The target was the type I-E CRISPR-associated protein Cse2/CasB from Alphaproteobacteria.

Target sequence: MSDMPEPVKLNFGASVEEVAMLLPRLTPGERAALRRMDDNGAGCPAFWHLAAKGGFLEDRRTGVWIRIVRIMASLFPRGEVSPTHCLHDVRRGLGTALCDGGEPGWGAGENPRPFLSEARLERFLATPDDRRGDALERILRPLAAHRAPDWGVNCCEIAQLLLFPATNDKLRAIARDYYRRKDTARPIARQEDVSA

Starting minibinder sequence: MDPRYEKLRAALERLQASDSNDPSKASEFYYDALEYLRDLRVEQVALKGSGDDAGKARVARQIAGAEQLVAQFYEVYSDRFLKQRAEQQ

Folding the sequences together gives this model.
């Protein structure tokens, strides 16, 4: 069997995973510097280290990667670092996380309210490509503050929305994940069974 | 003790012993471990209002075990993936 070299082309999914795995290894000061970067600025030393290790050094969309890394650093829990702090989880789509807020036990009550309201989700999904980055960062800021530190979100979906024009299929997938999560939190009415 | 824990521990041991850099196996373990931990956190919340002290203690032990596996994975990941990236340069 031959050794298969990694592709020369950018694999943004692998890049996102590498950033997510490296963030806990940075100092608190380095993570703070990442959170304060300007899209139009030169980045910071930690950003360029991540670009080299994550394989996106050659991608000329530097401002977009600055925003991606800033968002990921902002989603990463502040304070004392634990080995279980989880940021990126391919199994928790953006829509799922926006519905349950990364809150253990969400959905246990009667008719639970989504973390991001349906109206705010609708406004986000309707946002044009040229304003989607700002809108995304705005809805993710409360998520970062609310979520349990070991409940991640699919940061590949976040990166995809910033690196490429959003397709209707991608936006519909986010909505589908959100409403699927909402629907699975709402059990069949037991009161109707009992009163019947 | 918990079959999910034992399955994860065995998978991590295979990653530690493997000569190959197989990112998909590493990712599979990591996300399986996180899913286990999430299920345990959900159970812990469900038990919080109960009088099941034995259940609370069991879930706490299971959470600690899952946390240890994730911490060990970060050590394996750092050794394997950082080294692999450096060799690409």
């Amino acid at each position: 069997m031959s050794d298969m070299p990694e592709p020369v082309k950018l694999n943004f999914g692998a890049s996102v995973e590498e950033v997510a795995m490296l963030l806990p290894r940075l100092t608190p000061g380095e993570r703070a510097a990442l959170r304060r970067m300007d899209d139009n600025g030169a980045g910071c030393p930690a950003f360029w280290h991540l670009a080299a290790k994550g394989g996106f050094l050659e991608d000329r969309r530097t401002g977009v990667w600055i925003r991606i890394v800033r968002i990921m650093a902002s989603l990463f829990p502040r304070g004392e670092v634990s080995p279980t702090h989880c940021l990126h989880d391919v199994r928790r789509g953006l829509g799922t996380a926006l519905c349950d807020g990364g809150e253990p036990g969400w959905g246990a009550g009667e008719n639970p309210r989504p973390f991001l309201s349906e109206a705010r989700l609708e406004r986000f999904l309707a946002t044009p490509d040229d304003r989607r980055g700002d809108a995304l960062e705005r809805i993710l800021r409360p998520l970062a503050a609310h979520r349990a530190p070991d409940w991640g979100v699919n940061c590949c979906e976040i990166a995809q929305l910033l690196l490429f024009p959003a397709t209707n299929d991608k936006l519909r997938a986010i909505a589908r994940d959100y409403y699927r999560r909402k629907d699975t939190a709402r059990p069949i009415a037991r009161q109707e069974d009992v009163s019947a | 003790m918990d079959p999910r824990y034992e399955k994860l521990r065995a998978a991590l041991e295979r990653l530690q012993a493997s000569d190959s850099n197989d990112p998909s196996k590493a990712s599979e373990f990591y996300y399986d471990a996180l899913e286990y931990l999430r299920d345990l956190r959900v159970e812990q919340v469900a038990l919080k209002g109960s009088g099941d002290d034995a259940g609370k203690a069991r879930v706490a032990r299971q959470i600690a075990g899952a946390e240890q596996l994730v911490a060990q994975f970060y050590e394996v990941y750092s050794d394997r993936f950082l080294k692999q990236r450096a060799e690409q340069q």

Every structure and binding outcome described here was computed, and none was measured in an experiment.

Trial 1 made three replacements in the binder's third helix: Y to D at position 31's neighbouring helix excepted, these were Y to M at position 74 and F to Y at position 81, joined by Y to D at position 31 in the second helix. Y31 had hydrogen bonded to target E17 and H88 and packed against H88 through R91. Y74 had rested on target M21, P24 and P83, with a backbone hydrogen bond to R25, while F81 only grazed target E18. The variant was predicted to bind far less tightly than the parent sequence, here the starting design. It could not be placed reliably on the target. Losing two well-connected aromatic rings was a plausible cause, though their effects could not be separated.

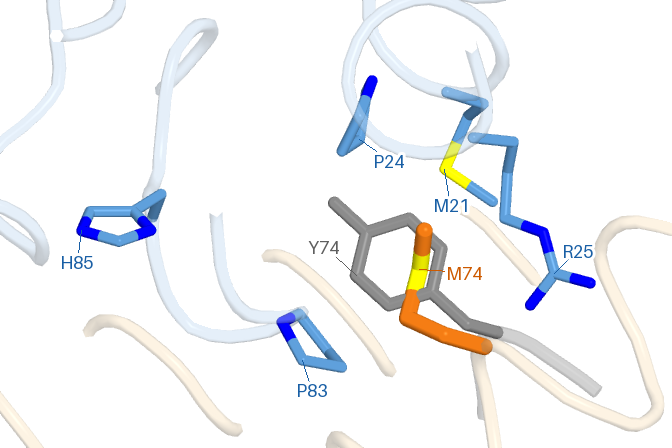
Y to M at position 74 beside target M21, P24, R25 and P83, with the old side chain gray, the new one orange and target residues blue. Dashes in these pictures mark polar contacts in a single prediction; the discussion ignores those that don't recur across predictions.

Trial 2 replaced R with V at position 41, S with A at position 78 and R with A at position 85. Binder R41 and R85 had formed salt bridges with target D150 and E18 respectively, and S78 had brushed target R25. With these in place, predicted binding fell sharply. No dependable complex emerged, perhaps because two charge pairs at widely separated parts of the interface were removed together.

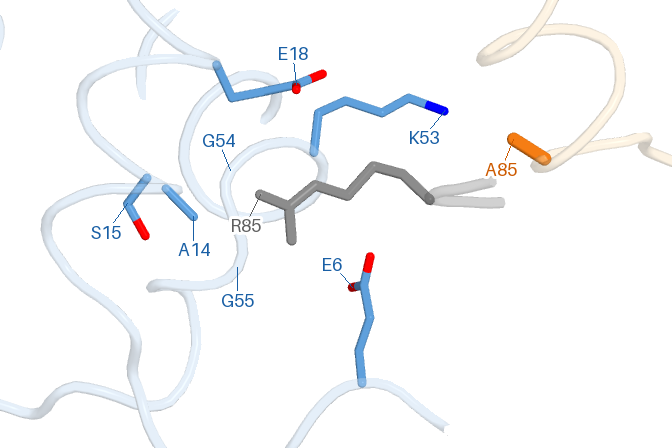
R to A at position 85, with the variant laid onto the earlier design's pose, near target A14, E18 and G54.

Trial 3 replaced A with V at position 71, in the third helix, where the alanine had packed against target P83. With valine introduced, the computed affinity rose. V71 still met P83, and its larger nonpolar side chain probably covered the proline ring more fully. Elsewhere, binder L37 lost contact with target T84, and binder E67 came close to the similarly charged target D150. This variant became the parent sequence.

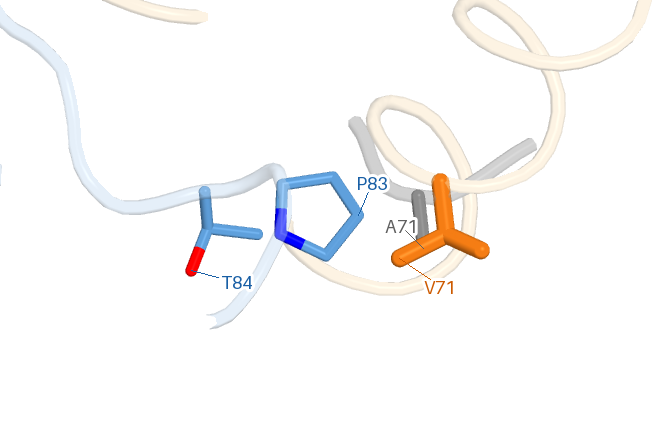
A to V at position 71, with target P83 and T84.

Trial 4 replaced Q with R at position 89, the binder's C-terminal residue, which had no lasting contact with the target. Modelled in the complex, the variant seemed about the same as a binder. The arginine found no steady partner either, so the added charge presumably had little to act on. The replacement was not kept.

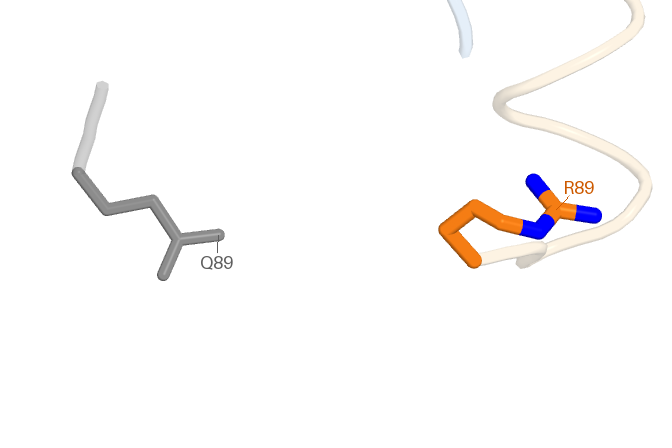
Q to R at position 89, with the old binder laid onto the new pose and no target residue near enough to draw.

Trial 5 changed the second helix with D to W at position 32, R to D at position 38 and V to L at position 42. Binder D32 had paired with target R91. R38 had formed a salt bridge with target D89 and lain against R92 and W151, and V42 had also touched W151. Set against the parent sequence, the predicted affinity came out far behind. The binding mode was left uncertain. Two salt bridges could no longer form, and an aspartate at 38 may have been repelled by target D89, but no single replacement could be blamed.

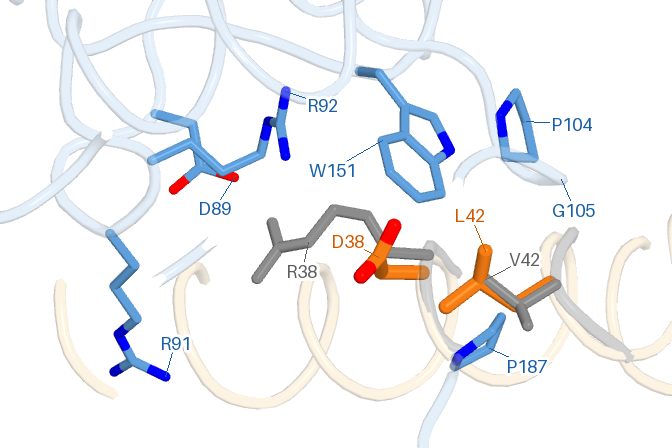
R to D at position 38 and V to L at position 42, with the variant laid onto the earlier design's pose, near target D89, R92 and W151.

Trial 6 replaced E with I at position 67, in the third helix. The glutamate had packed against target T84 and sat near the negative charge of target D150. Taken alone, this replacement was expected to make binding far weaker. I67 still touched T84, while binder R41 lost its packing against target P104. These small changes did not explain so large a drop, although the site may have suited a polar side chain better than a branched hydrophobic one.

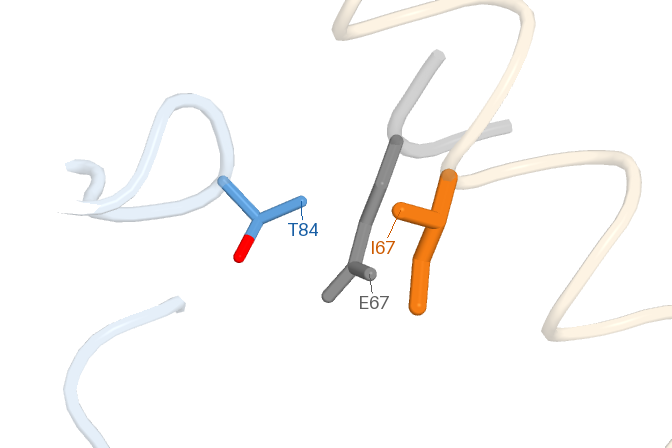
E to I at position 67, with target T84.

Trial 7 replaced Y with L at position 31, in the second helix. In the parent sequence, the tyrosine hydrogen bonded to target E17 and packed against target D89, V90 and R91. With leucine in place, modelled binding fell steeply. L31 reached only D89, and the binder shifted on the target, bringing its V70 against target P83. Leucine has neither the hydroxyl nor the broad ring of tyrosine, and both probably helped to hold this loop. The aspartate of trial 1 had lacked that ring as well.

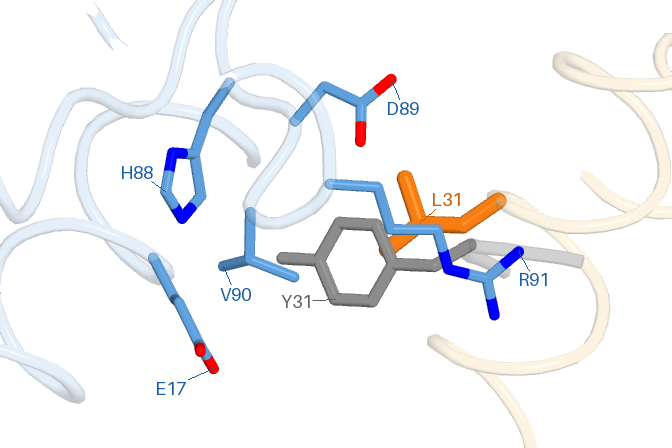
Y to L at position 31, with target E17, H88, D89, V90 and R91.

Trial 8 combined Y to H at position 30, E to L at position 35 and Y to Q at position 77. The two tyrosines, from the second and third helices, had both rested on target M21, and E35 had formed a salt bridge with target R91. Once these were introduced, the predicted affinity dropped a long way. The model settled on no trustworthy arrangement. Smaller, more polar residues probably covered the methionine poorly, and leucine could not balance the arginine's charge. Either loss may have contributed.

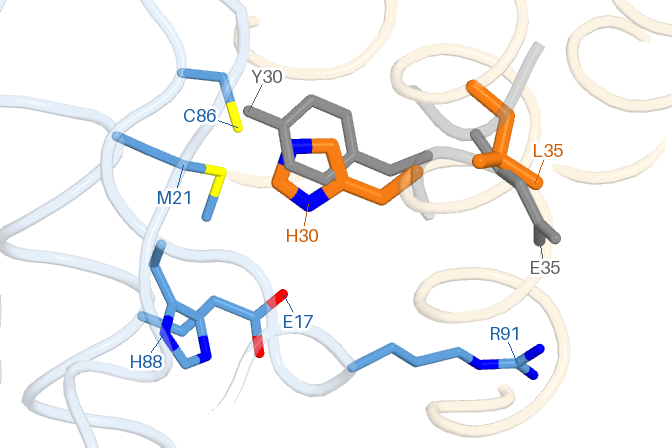
Y to H at position 30 and E to L at position 35, with target E17, M21, H88 and R91.

Trial 9 made three replacements in the second helix: E to P at position 28, E to V at position 35 and R to L at position 38. Binder E28 had only skimmed target R91, E35 had paired with it, and R38 had engaged target D89, R92 and W151. In the modelling, this variant appeared to be a much weaker binder. Its position on the target was unresolved. Nonpolar residues now faced a highly charged loop, and the proline may also have distorted the helix.

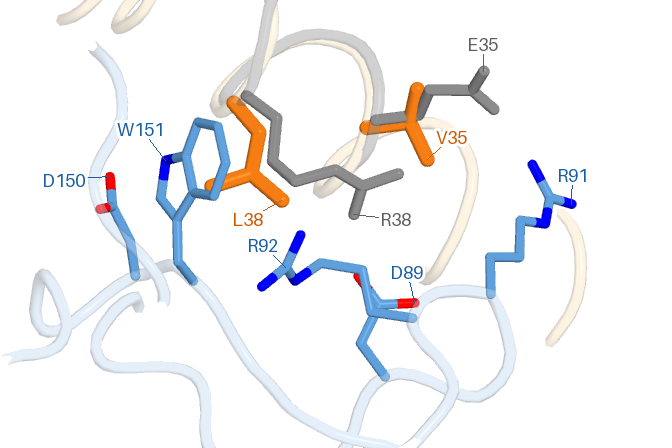
R to L at position 38 and E to V at position 35, with the variant laid onto the earlier design's pose, near target D89, R91, R92 and W151.

Trial 10 introduced Y to E at position 30, R to I at position 38 and S to A at position 78. Binder Y30 had lain on target M21, R38 had bridged to target D89 beside R92 and W151, and S78 had been at the fringe of target R25. The computed affinity came out well behind that of the parent sequence. No credible binding geometry was found. Plausibly the chemistry was mismatched twice, with a charge next to methionine and a hydrocarbon next to charged residues.

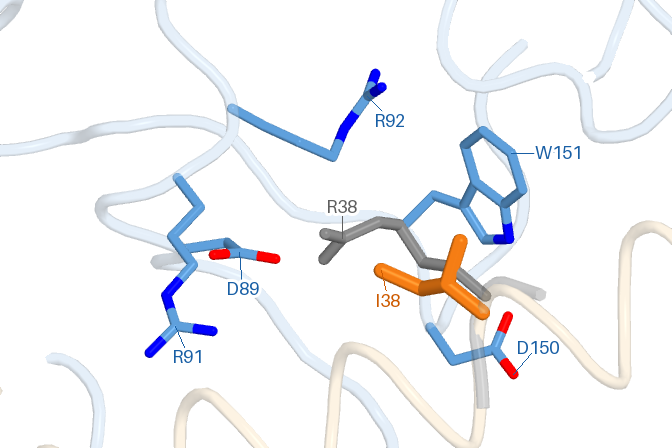
R to I at position 38, with the variant laid onto the earlier design's pose, near target D89, R92, D150 and W151.

Trial 11 replaced S with A at position 27, Y with E at position 30 and R with L at position 38. Binder S27 had made only glancing contact with target E17, while Y30 and R38 had the partners just described. The variant was predicted to bind much less tightly than the parent sequence. It too lacked a reliable placement. Like trial 10, it joined glutamate at 30 with a hydrophobic residue at 38, which cast suspicion on that pair without showing which mattered more.

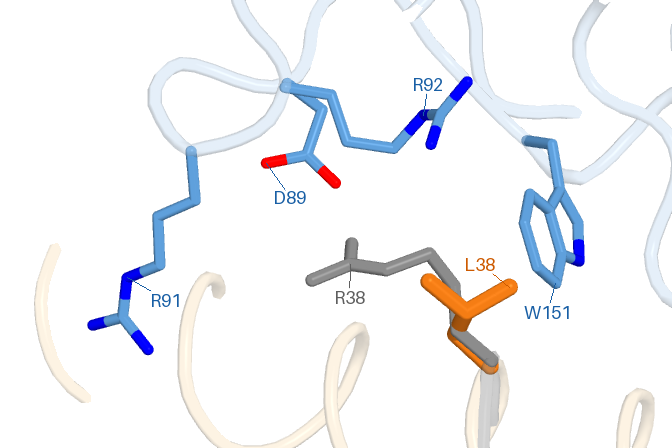
R to L at position 38, with the variant laid onto the earlier design's pose, near target D89, R91, R92 and W151.

Trial 12 changed the third helix with E to D at position 67, L to F at position 82 and R to A at position 85. Binder E67 had touched target T84 near D150, L82 had lightly met target E18 and R25, and R85 had no steady partner in this parent sequence. With the three in place, predicted binding fell, though less severely than in the preceding trial. D67 stayed on T84, and F82 packed against target L22 and K53. Binder V70 gained contact with target P83, while V45 lost target G105. The contacts offered no clear reason for the decline.

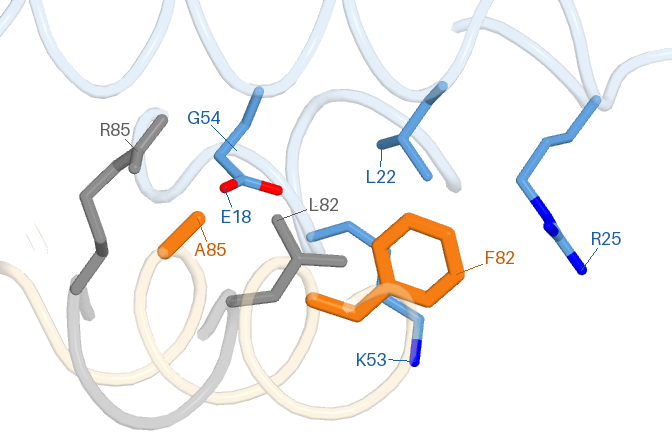
R to A at position 85 and L to F at position 82, with the old binder laid onto the new pose, near target E18, L22, R25 and K53.

Trial 13 replaced D with V at position 32, in the second helix, where the aspartate had formed a salt bridge with target R91. With valine introduced, the modelled affinity fell greatly. V32 made no lasting contact, and the binder moved. Its Y31 came away from target D89 and V90, and its R38 approached the similarly charged R91. The salt bridge therefore seemed to help hold the whole helix in register, a role that the tryptophan of trial 5 could not have filled either.

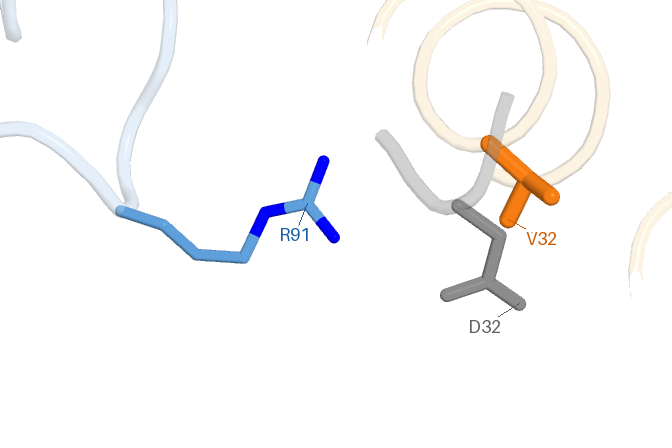
D to V at position 32, with target R91.

Trial 14 replaced V with A at position 42, further along the second helix, where the valine had packed against target W151. Modelled with the target, the variant was apparently a far weaker binder. No well-defined complex was obtained. Alanine was probably too small to support the tryptophan ring. Whether a larger residue would fit remained open, since leucine in trial 5 had come with other replacements.

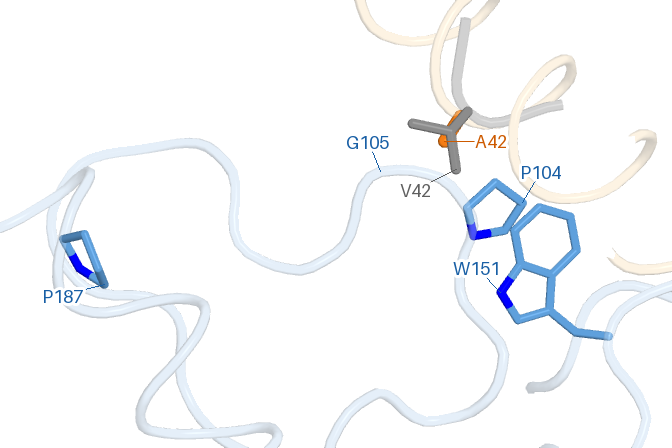
V to A at position 42, with target P104, G105, W151 and P187.

Trial 15 combined R to Q at position 38, E to D at position 67 and F to L at position 73. Binder R38 had paired with target D89 while lying against R92 and W151, E67 had touched target T84 near D150, and F73 had just reached target M21. Set against the parent sequence, the predicted affinity came out far ahead. Q38 kept the packing on W151 and hydrogen bonded to the backbone of D150. D67 remained on T84, and L73 had no steady contact. Binder Y31 gained a hydrogen bond to the target H88 backbone, Y77 gained one to target E17, and E35 packed against target R91, while Y30 left M21 and R41 left P104.

Glutamine may have suited position 38 because it could hydrogen bond, unlike leucine or isoleucine, while carrying no charge to oppose target R92 or D89. None of the three replacements was tested alone, however, and D67 had also appeared in the unfavorable trial 12. All three were carried forward.

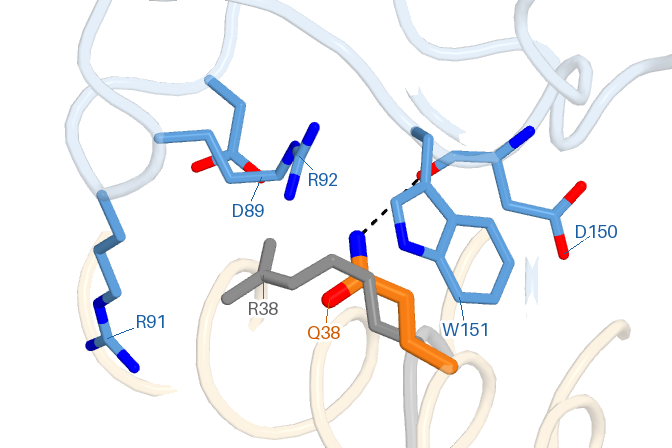
R to Q at position 38, with target D89, R91, R92, D150 and W151.

The best design overall came from trial 15 and carried Q38, D67, V71 and L73. It was predicted to bind far better than the starting design, with a confidently modelled interface.

Final sequence: MDPRYEKLRAALERLQASDSNDPSKASEFYYDALEYLQDLRVEQVALKGSGDDAGKARVARQIAGADQLVVQLYEVYSDRFLKQRAEQQ

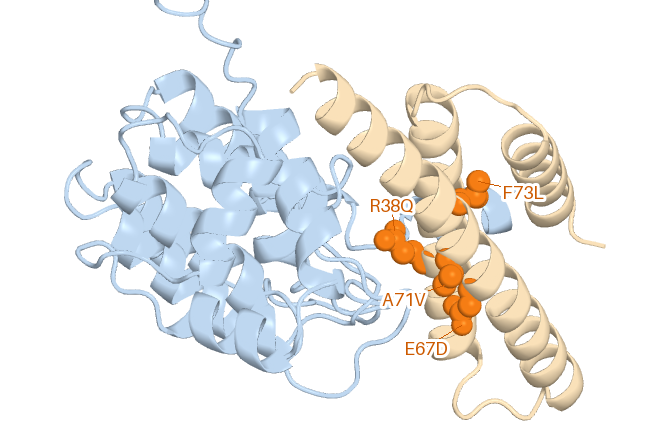
The whole final complex, with the target pale blue, the binder pale orange and the side chains that differ from the start as orange spheres.

The predictions favored a binder whose second helix held the target's H88 to R91 loop with a tyrosine at position 31 and acidic residues at 32 and 35. Single replacements supported Y31 and D32, whereas the evidence for E35 came from combinations. Near target D150 and W151, the best design used a neutral polar residue at 38 and an arginine at 41. Valine at 42 was strongly preferred to alanine, although it was not among the final contacts.

On the third helix, the predictions favored valine over alanine at 71 against target P83, and an acidic residue at 67 beside T84. In the final model, binder Y77, F81 and L82 covered target M21, while D79 and R85 paired with target R25 and E18. The changes to avoid, on these predictions, were removing the ring at 31, shrinking the side chain at 42, and placing hydrophobic residues at 32 or 67, and probably also at 35 or 38.